Side-chain swaps in a nanobody against CopZ

The target is the copper chaperone CopZ from Bacillaceae.

Target sequence: MKKVEISVRGMSCGHCVSTIEGALTQMDGVSSAKVNLEKNKVTVNLDTTKIHVLQIEEVVNGLGYNVGCHQVI

Starting nanobody, numbered sequentially along the chain: QVQLQESGGGLVQAGGSLRLSCAASGNIGSINFMGWYRQAPGKERELVAGILSSGRIFYADSVKGRFTISRDNAKNTVYLQMNSLKPEDTAVYYCAVFTFDLTPPPSSYRYWGQGTQVTVSS

The predicted pose of the binder on its target:
């Protein structure tokens, strides 16, 4: 498991939190997802044998949000 | 449902090349990732290479510079060109696909192929 923090812009409302967290936590290989609206961050725990962080970014981008850099933390 | 068919495995001498193919069929409209995993005897299955619906590509460090992934969107087929093969590349290679459907509630599924054996002799 790796903990990864992704910068995400365009998250302006509370509906964004449930949308993103719901979509990510259902993905095979994601154990948790947490949105921080104030810091424009999404934090995920990944099983890197199953899923790559770019797949997470693709989903977030597909939901309509702007994905920036990610960092393992 | 998505069905995956791999081909192209076999036995090759070290330094040689193989090209794997994986064709996806069925309900393919929501595919957002296609890629390759491998599992050597006694080891965990590991992610080798992938291509996203956006066209972004990633490789495992152990294969970067030797393997190339590509996709034929018209055929929903992904290819893995494996060059400069080493005995440690010996494994069963699995094609994998992730689907993501934005229709509420959002859903994601992963599908596996049957696997194809790649054996690299020294």
């Amino acid at each position: 498991m790796k903990k990864v923090e992704i910068s995400v812009r365009g998250m302006s409302c509370g509906h964004c939190v449930s949308t993103i967290e719901g979509a990510l936590t259902q993905m095979d290989g994601v154990s948790s997802a947490k949105v921080n609206l104030e810091k424009n961050k999404v934090t995920v725990n990944l099983d890197t044998t199953k899923i790559h962080v770019l797949q997470i970014e693709e989903v977030v981008n597909g939901l309509g949000y702007n994905v920036g850099c990610h960092q393992v933390i | 449902q998505v069905q995956l068919q791999e081909s192209g495995g076999g036995l090759v001498q070290a330094g040689g090349s193989l090209r794997l193919s994986c064709a996806a069929s069925g309900n393919i409209g929501s595919i957002n990732f296609m890629g390759w995993y491998r599992q050597a005897p006694g080891k965990e299955r590991e992610l080798v290479a992938g291509i996203l619906s956006s066209g972004r590509i990633f490789y495992a460090d152990s294969v970067k510079g030797r393997f190339t992934i590509s996709r034929d969107n018209a055929k929903n087929t992904v290819y893995l060109q494996m060059n400069s093969l080493k005995p440690e590349d010996t494994a069963v290679y699995y094609c994998a696909v992730f689907t993501f459907d934005l229709t509420p509630p959002p859903s994601s599924y992963r599908y596996w192929g049957q696997g194809t054996q790649v054996t690299v002799s020294s």

All structures and binding effects here are computed predictions, and none has been tested in the laboratory.

1. The swap S108R in CDR3 is expected to leave binding about the same. Serine rests against the target's M27, and the longer arginine also reaches Q26. Elsewhere, the binder's L47 gains contacts while its F98 and R110 lose some, so the changes may cancel. The starting design remains the parent, the best so far and the basis for the next swap.

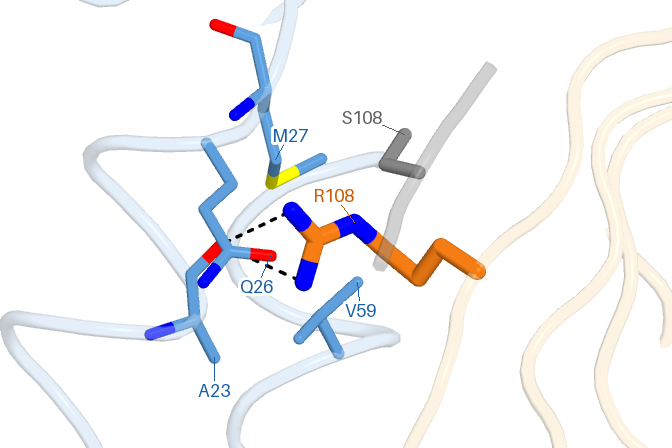
S108R beside the target's Q26 and M27, with the old side chain gray, the new one orange and target residues blue. Each close-up shows one of several predicted models, with close polar atoms joined by dashes; the description keeps to bonds found in a majority of the models.

2. Together, F98L and S107D in CDR3 are expected to hurt. Phenylalanine 98 lies against the target's I51, whereas the smaller leucine only grazes M27 and Q55. Position 107 hardly meets the target's Q26 with either side chain. Losing the ring's packing is a plausible cause, though the swaps are not tested separately. Neither is kept.

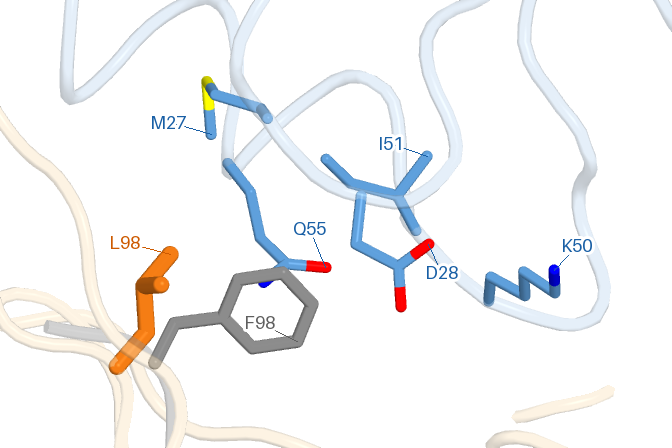
F98L with the target's M27, I51 and Q55.

3. F100V, also in CDR3, is expected to help. Phenylalanine spans the target's helical residues A23, V59 and L63, while valine touches only V59. New hydrogen bonds appear elsewhere, from the binder's R45 to the target's T49 backbone and from the binder's S108 to Q26. A compact hydrophobic group may let the surrounding residues settle more closely. This design becomes the parent.

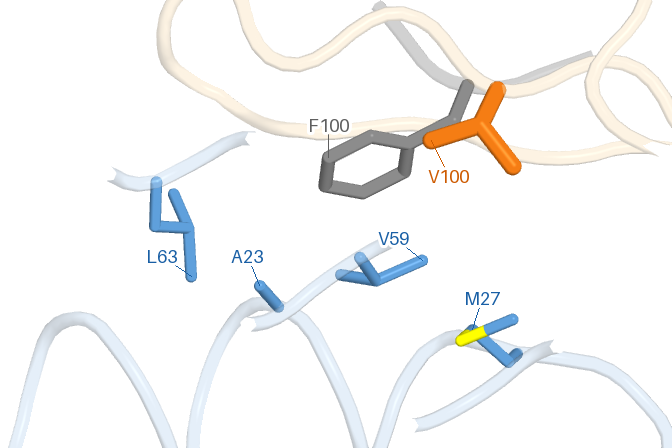
F100V near the target's A23, V59 and L63.

4. In CDR2, F58S is expected to hurt. The ring covers the target's H52 and L54, which serine can scarcely reach. The binder's framework contacts also shift, with Y37 and R45 losing hydrogen bonds to the target's K50 and T49 backbone. This patch seems to need a broad packing surface, and the swap is dropped.

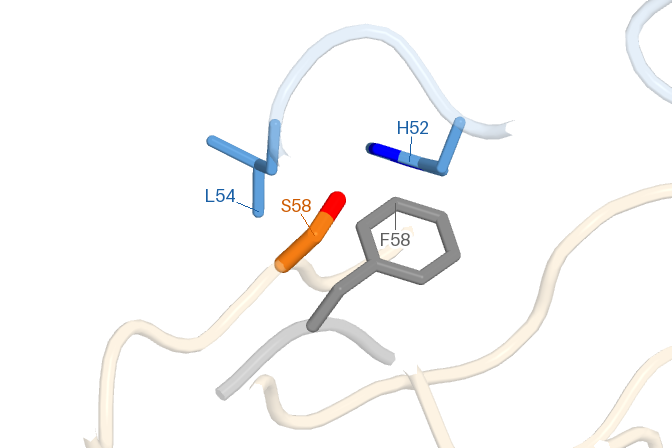
F58S beside the target's H52 and L54.

5. Combining F58Y in CDR2 with R110N in CDR3 is expected to help. Tyrosine preserves the ring's packing on the target's H52 and L54. Asparagine gives up arginine's salt bridge to the target's D28 and its contacts with K50, but still touches D28 and hydrogen-bonds to its backbone. The framework's W112 now meets K50. Removing a positive charge near that lysine could be useful, but neither swap can be credited alone. Both enter the parent.

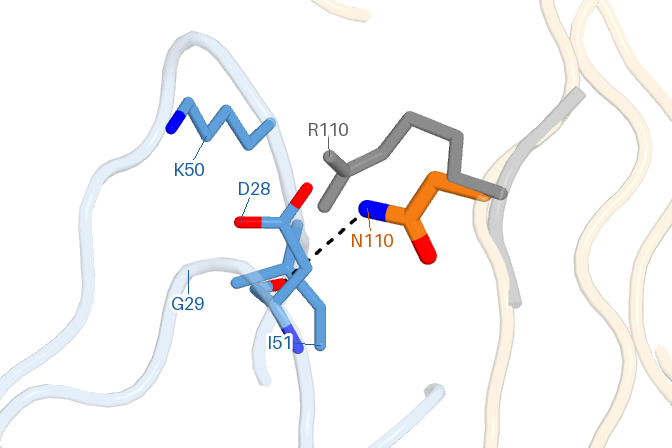
R110N near the target's D28 and K50.

6. F98Y in CDR3 is expected to help. In this parent, phenylalanine contacts the target's K50 and Q55. Tyrosine instead lies against M27 and I51 and hydrogen-bonds to the D28 backbone, a partner the binder's N110 loses. In CDR1, N32 gains packing and hydrogen bonds with the target's Q55. A ring with a polar tip appears to suit this spot, where hydrophobic side chains adjoin accessible backbone. The parent now includes Y98.

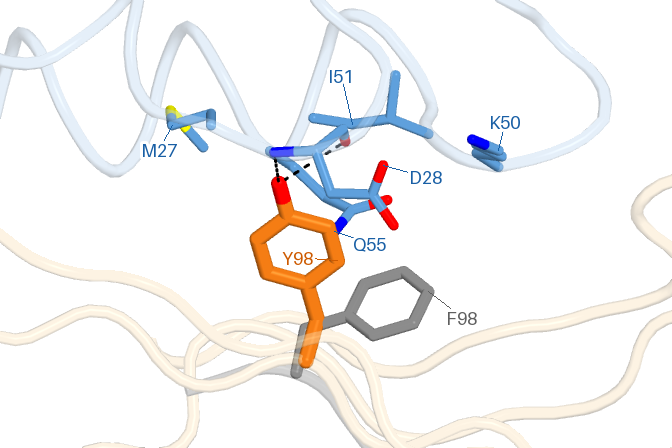
F98Y among the target's M27, D28, I51 and Q55.

7. The CDR1 swap F33I is expected to hurt badly. Both side chains touch the target's Q55, but the binder's neighboring N32 loses its packing and hydrogen bonds to that residue. Isoleucine branches right next to the backbone, which may disturb how the loop sits. F33 is retained.

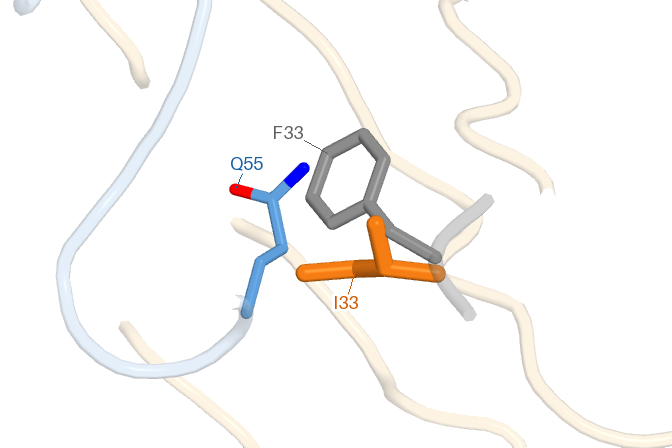
F33I next to the target's Q55.

8. A large setback is expected from Y98W with S108G, both in CDR3. Tryptophan extends the packing from the target's M27 and I51 to Q55 and V59, but lacks tyrosine's hydrogen bond to D28. Glycine forms backbone hydrogen bonds with the target's Q26 and D28 while giving up serine's side-chain contacts. The binder's N32 again leaves Q55. Extra bulk or a looser loop could be responsible, and both swaps are discarded.

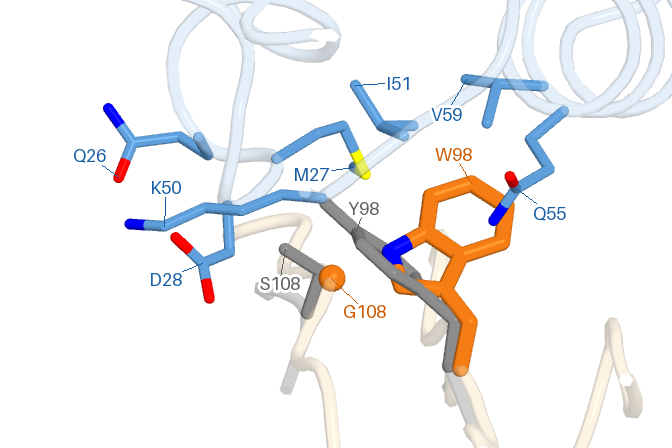
Y98W and S108G with the target's Q26, M27, D28, I51, Q55 and V59.

9. Pairing F33N in CDR1 with Y58S in CDR2 is expected to hurt severely. Asparagine still touches the target's Q55, although the binder's N32 no longer does. Serine keeps contact with the target's H52 but loses L54. Design 4 already suggests a cost for serine at 58, while the share due to F33N is unknown. The parent is unchanged.

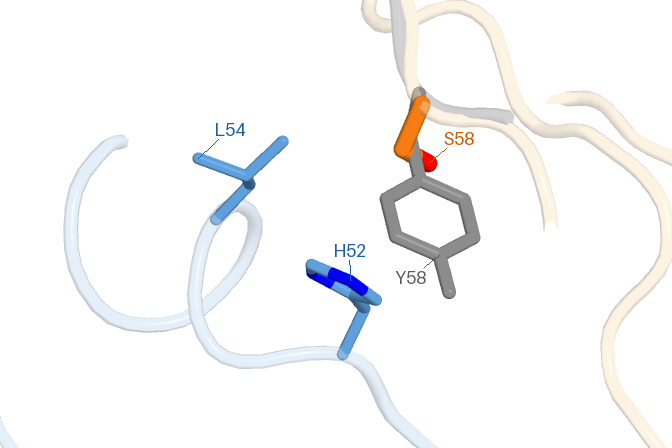
Y58S beside the target's H52 and L54.

10. Little difference is expected from L52V in CDR2. Valine meets the same target residues as leucine, L54, Q55 and E58, although the binder's Y58 slips off L54. The site apparently tolerates a smaller hydrophobic group. With no gain, the parent keeps leucine.

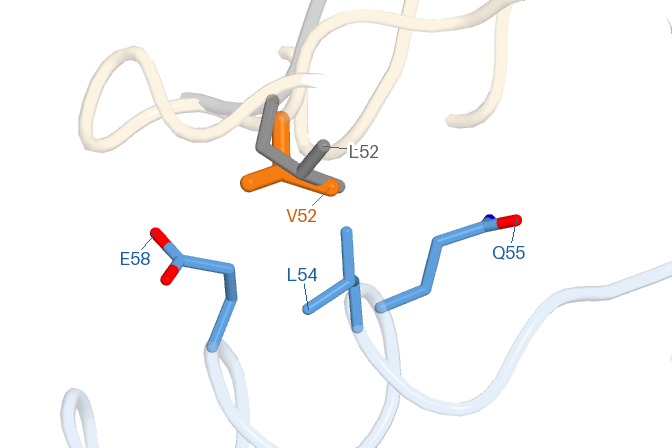
L52V facing the target's L54, Q55 and E58.

11. Y58D in CDR2 is expected to hurt. Aspartate touches the target's H52 and adds a hydrogen bond to it, but loses L54. The binder's Y37 also loses its hold on the target's K50. As with serine, a small polar group seems a poor substitute for a ring across this partly hydrophobic patch. Y58 stays.

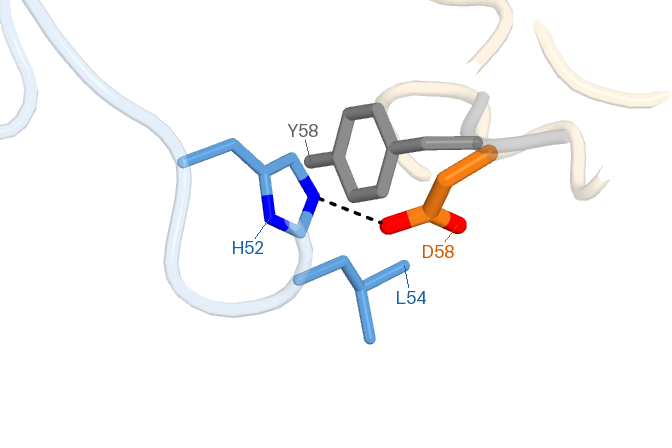
Y58D with the target's H52 and L54.

12. With P106Y in CDR3, the expected effect is roughly neutral. Proline touches the target's A23, and tyrosine spreads along that helix to G22 and Q26 as well. The binder's S108 loses a hydrogen bond to Q26, which may offset the wider coverage. The swap is not carried forward.

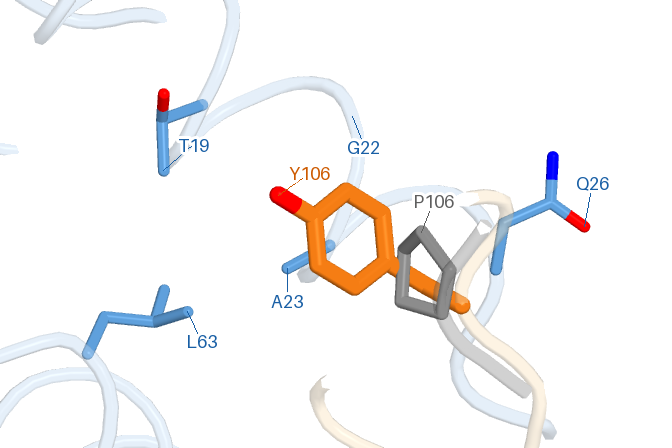
P106Y along the target's G22, A23 and Q26.

13. V100Y in CDR3 is expected to hurt. Tyrosine keeps valine's contact with the target's V59, adds M27 and hydrogen-bonds to the A23 backbone. However, the binder's L102 comes away from the target's G62, Y37 loses packing on K50, and N32 loses its bond to the Q55 backbone. Alongside design 3, this suggests that a ring here crowds the interface. Valine remains.

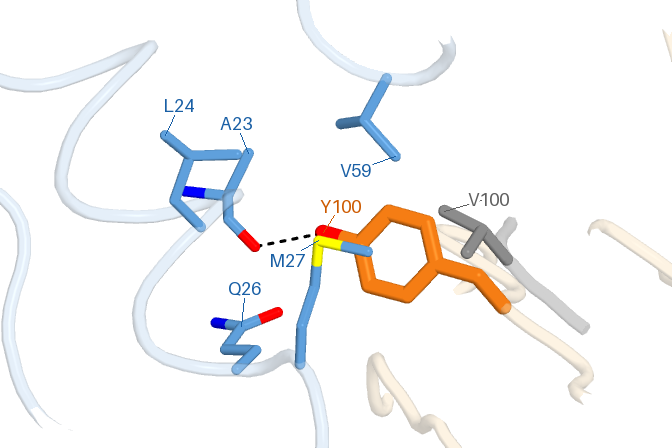
V100Y among the target's A23, M27 and V59.

14. The CDR3 swap D101T is expected to make no real difference. Neither aspartate nor threonine holds a steady contact with the target, so the negative charge here probably contributes little. The parent stays as it is.

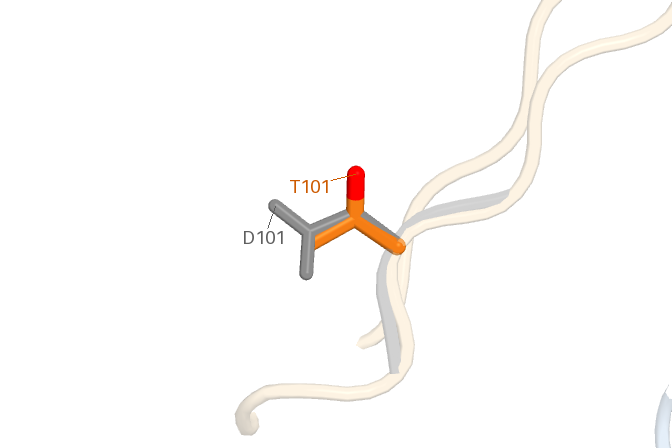
D101T, with no target residue near enough to be drawn.

15. In CDR2, S54Y is expected to hurt. Serine hydrogen-bonds to the target's E58 through both its backbone and its side chain, while tyrosine merely lies against it. The binder's S53 picks up a backbone bond to E58, apparently too little to compensate. A short hydroxyl side chain seems better placed to hold this carboxylate, and S54 is kept.

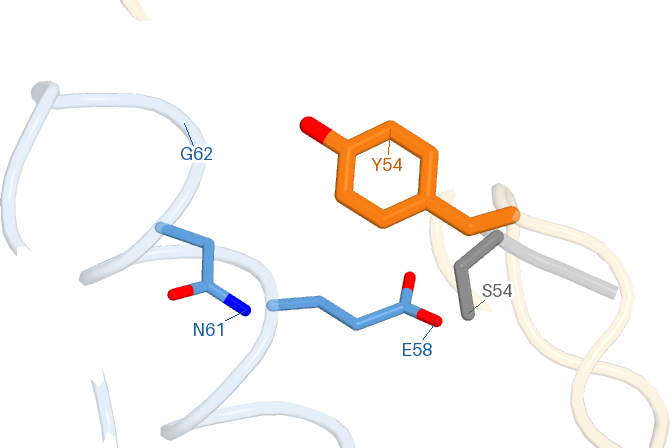
S54Y near the target's E58, N61 and G62.

16. Making the CDR3 swap N110S is expected to hurt. In the current parent, asparagine touches the target's D28 and hydrogen-bonds to the K50 backbone. Serine bonds to D28 but loses the link to K50, and the binder's N32 also separates from Q55. Asparagine's extra reach may be what bridges the two target loops. The swap is set aside.

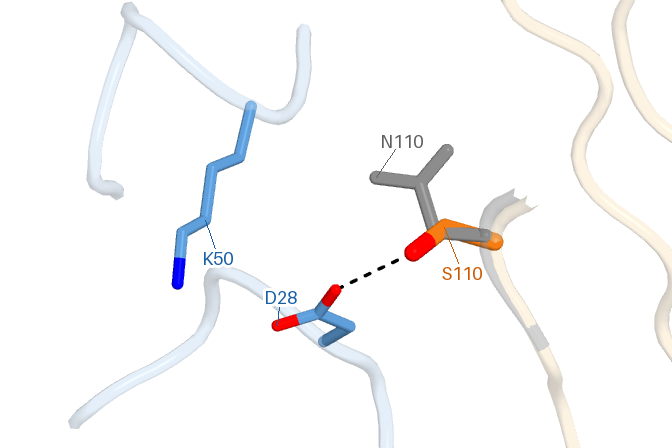
N110S with the target's D28 and K50.

17. F33L in CDR1 with S107K in CDR3 is expected to leave binding essentially level. Leucine keeps the contact with the target's Q55, and lysine, like serine, only brushes Q26. The binder's Y37 loses some packing, but N32 holds on to Q55, unlike in the designs with isoleucine or asparagine at 33. A ring therefore seems dispensable here, with shape and hydrophobicity perhaps mattering more, though S107K could mask an effect. Neither swap is adopted.

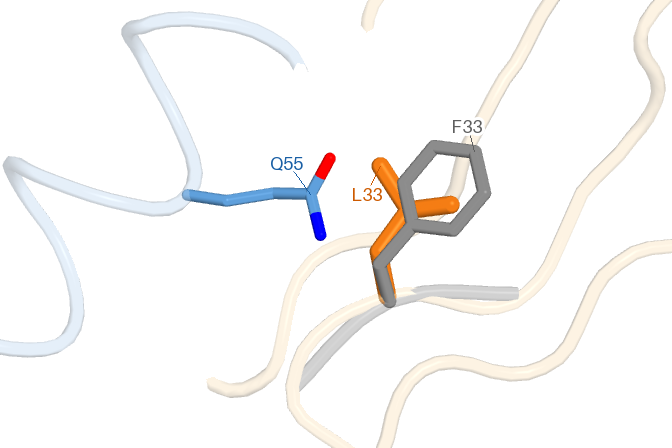
F33L next to the target's Q55.

18. L52E in CDR2 is expected to hurt. Glutamate still touches the target's L54 and E58 but loses Q55, as does the binder's N32. It also places a negative charge close to the target's E58, a likely source of repulsion that leucine and valine both avoid. The parent retains L52.

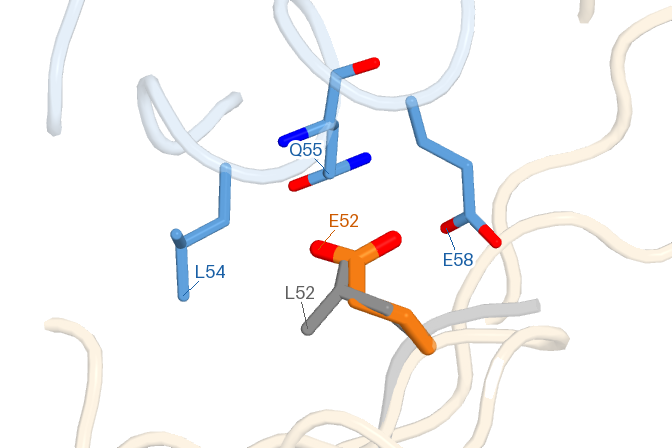
L52E facing the target's L54, Q55 and E58.

The best design overall is design 6, which carries F58Y, F98Y, F100V and R110N. It is predicted to bind far better than the starting nanobody, and its interface is modeled with confidence.

Final sequence: QVQLQESGGGLVQAGGSLRLSCAASGNIGSINFMGWYRQAPGKERELVAGILSSGRIYYADSVKGRFTISRDNAKNTVYLQMNSLKPEDTAVYYCAVYTVDLTPPPSSYNYWGQGTQVTVSS

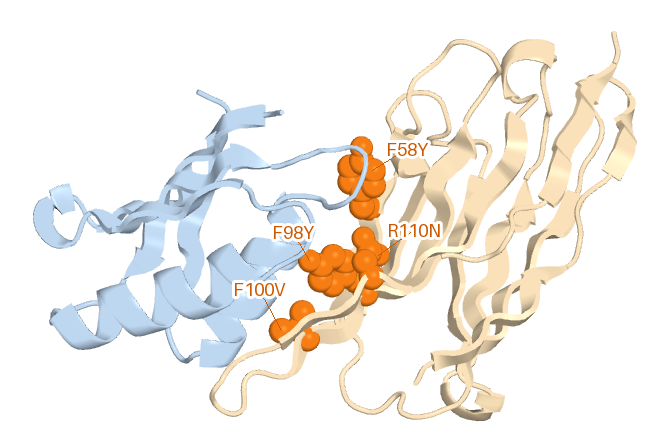
The whole final complex, with CopZ pale blue, the nanobody pale orange and the side chains that differ from the start as orange spheres.

Around the target's L54 to E58 helical stretch, the predictions favor hydrogen bonds set beside hydrophobic packing. The binder's S53 and S54 hold E58, and R56 forms salt bridges with E57 and E58. Position 52 suits leucine or valine, and 58 suits an aromatic ring over the target's H52 and L54. The binder's N32 bonds to Q55, with phenylalanine or possibly leucine beside it at 33. Many designs that fare worse lose some of these N32 contacts, although that pattern does not establish cause.

In CDR3, the predictions favor tyrosine at 98 to cover the target's M27 and I51 and reach the D28 backbone, compact valine at 100 against V59, and asparagine over serine at 110 between D28 and K50. The binder's L102 covers the target's G62 and L63, while framework residues Y37, R45, L47 and W112 hold the T49 to H52 loop. Binder positions 101, 106 and 108 tolerate at least one substitution without a clear gain.

The swaps to avoid, by these predictions, are a ring at 100 or 54, a small polar residue at 58, isoleucine at 33 and a negative charge at 52. Additional contacts count for little when they come at the expense of those their neighbors already make.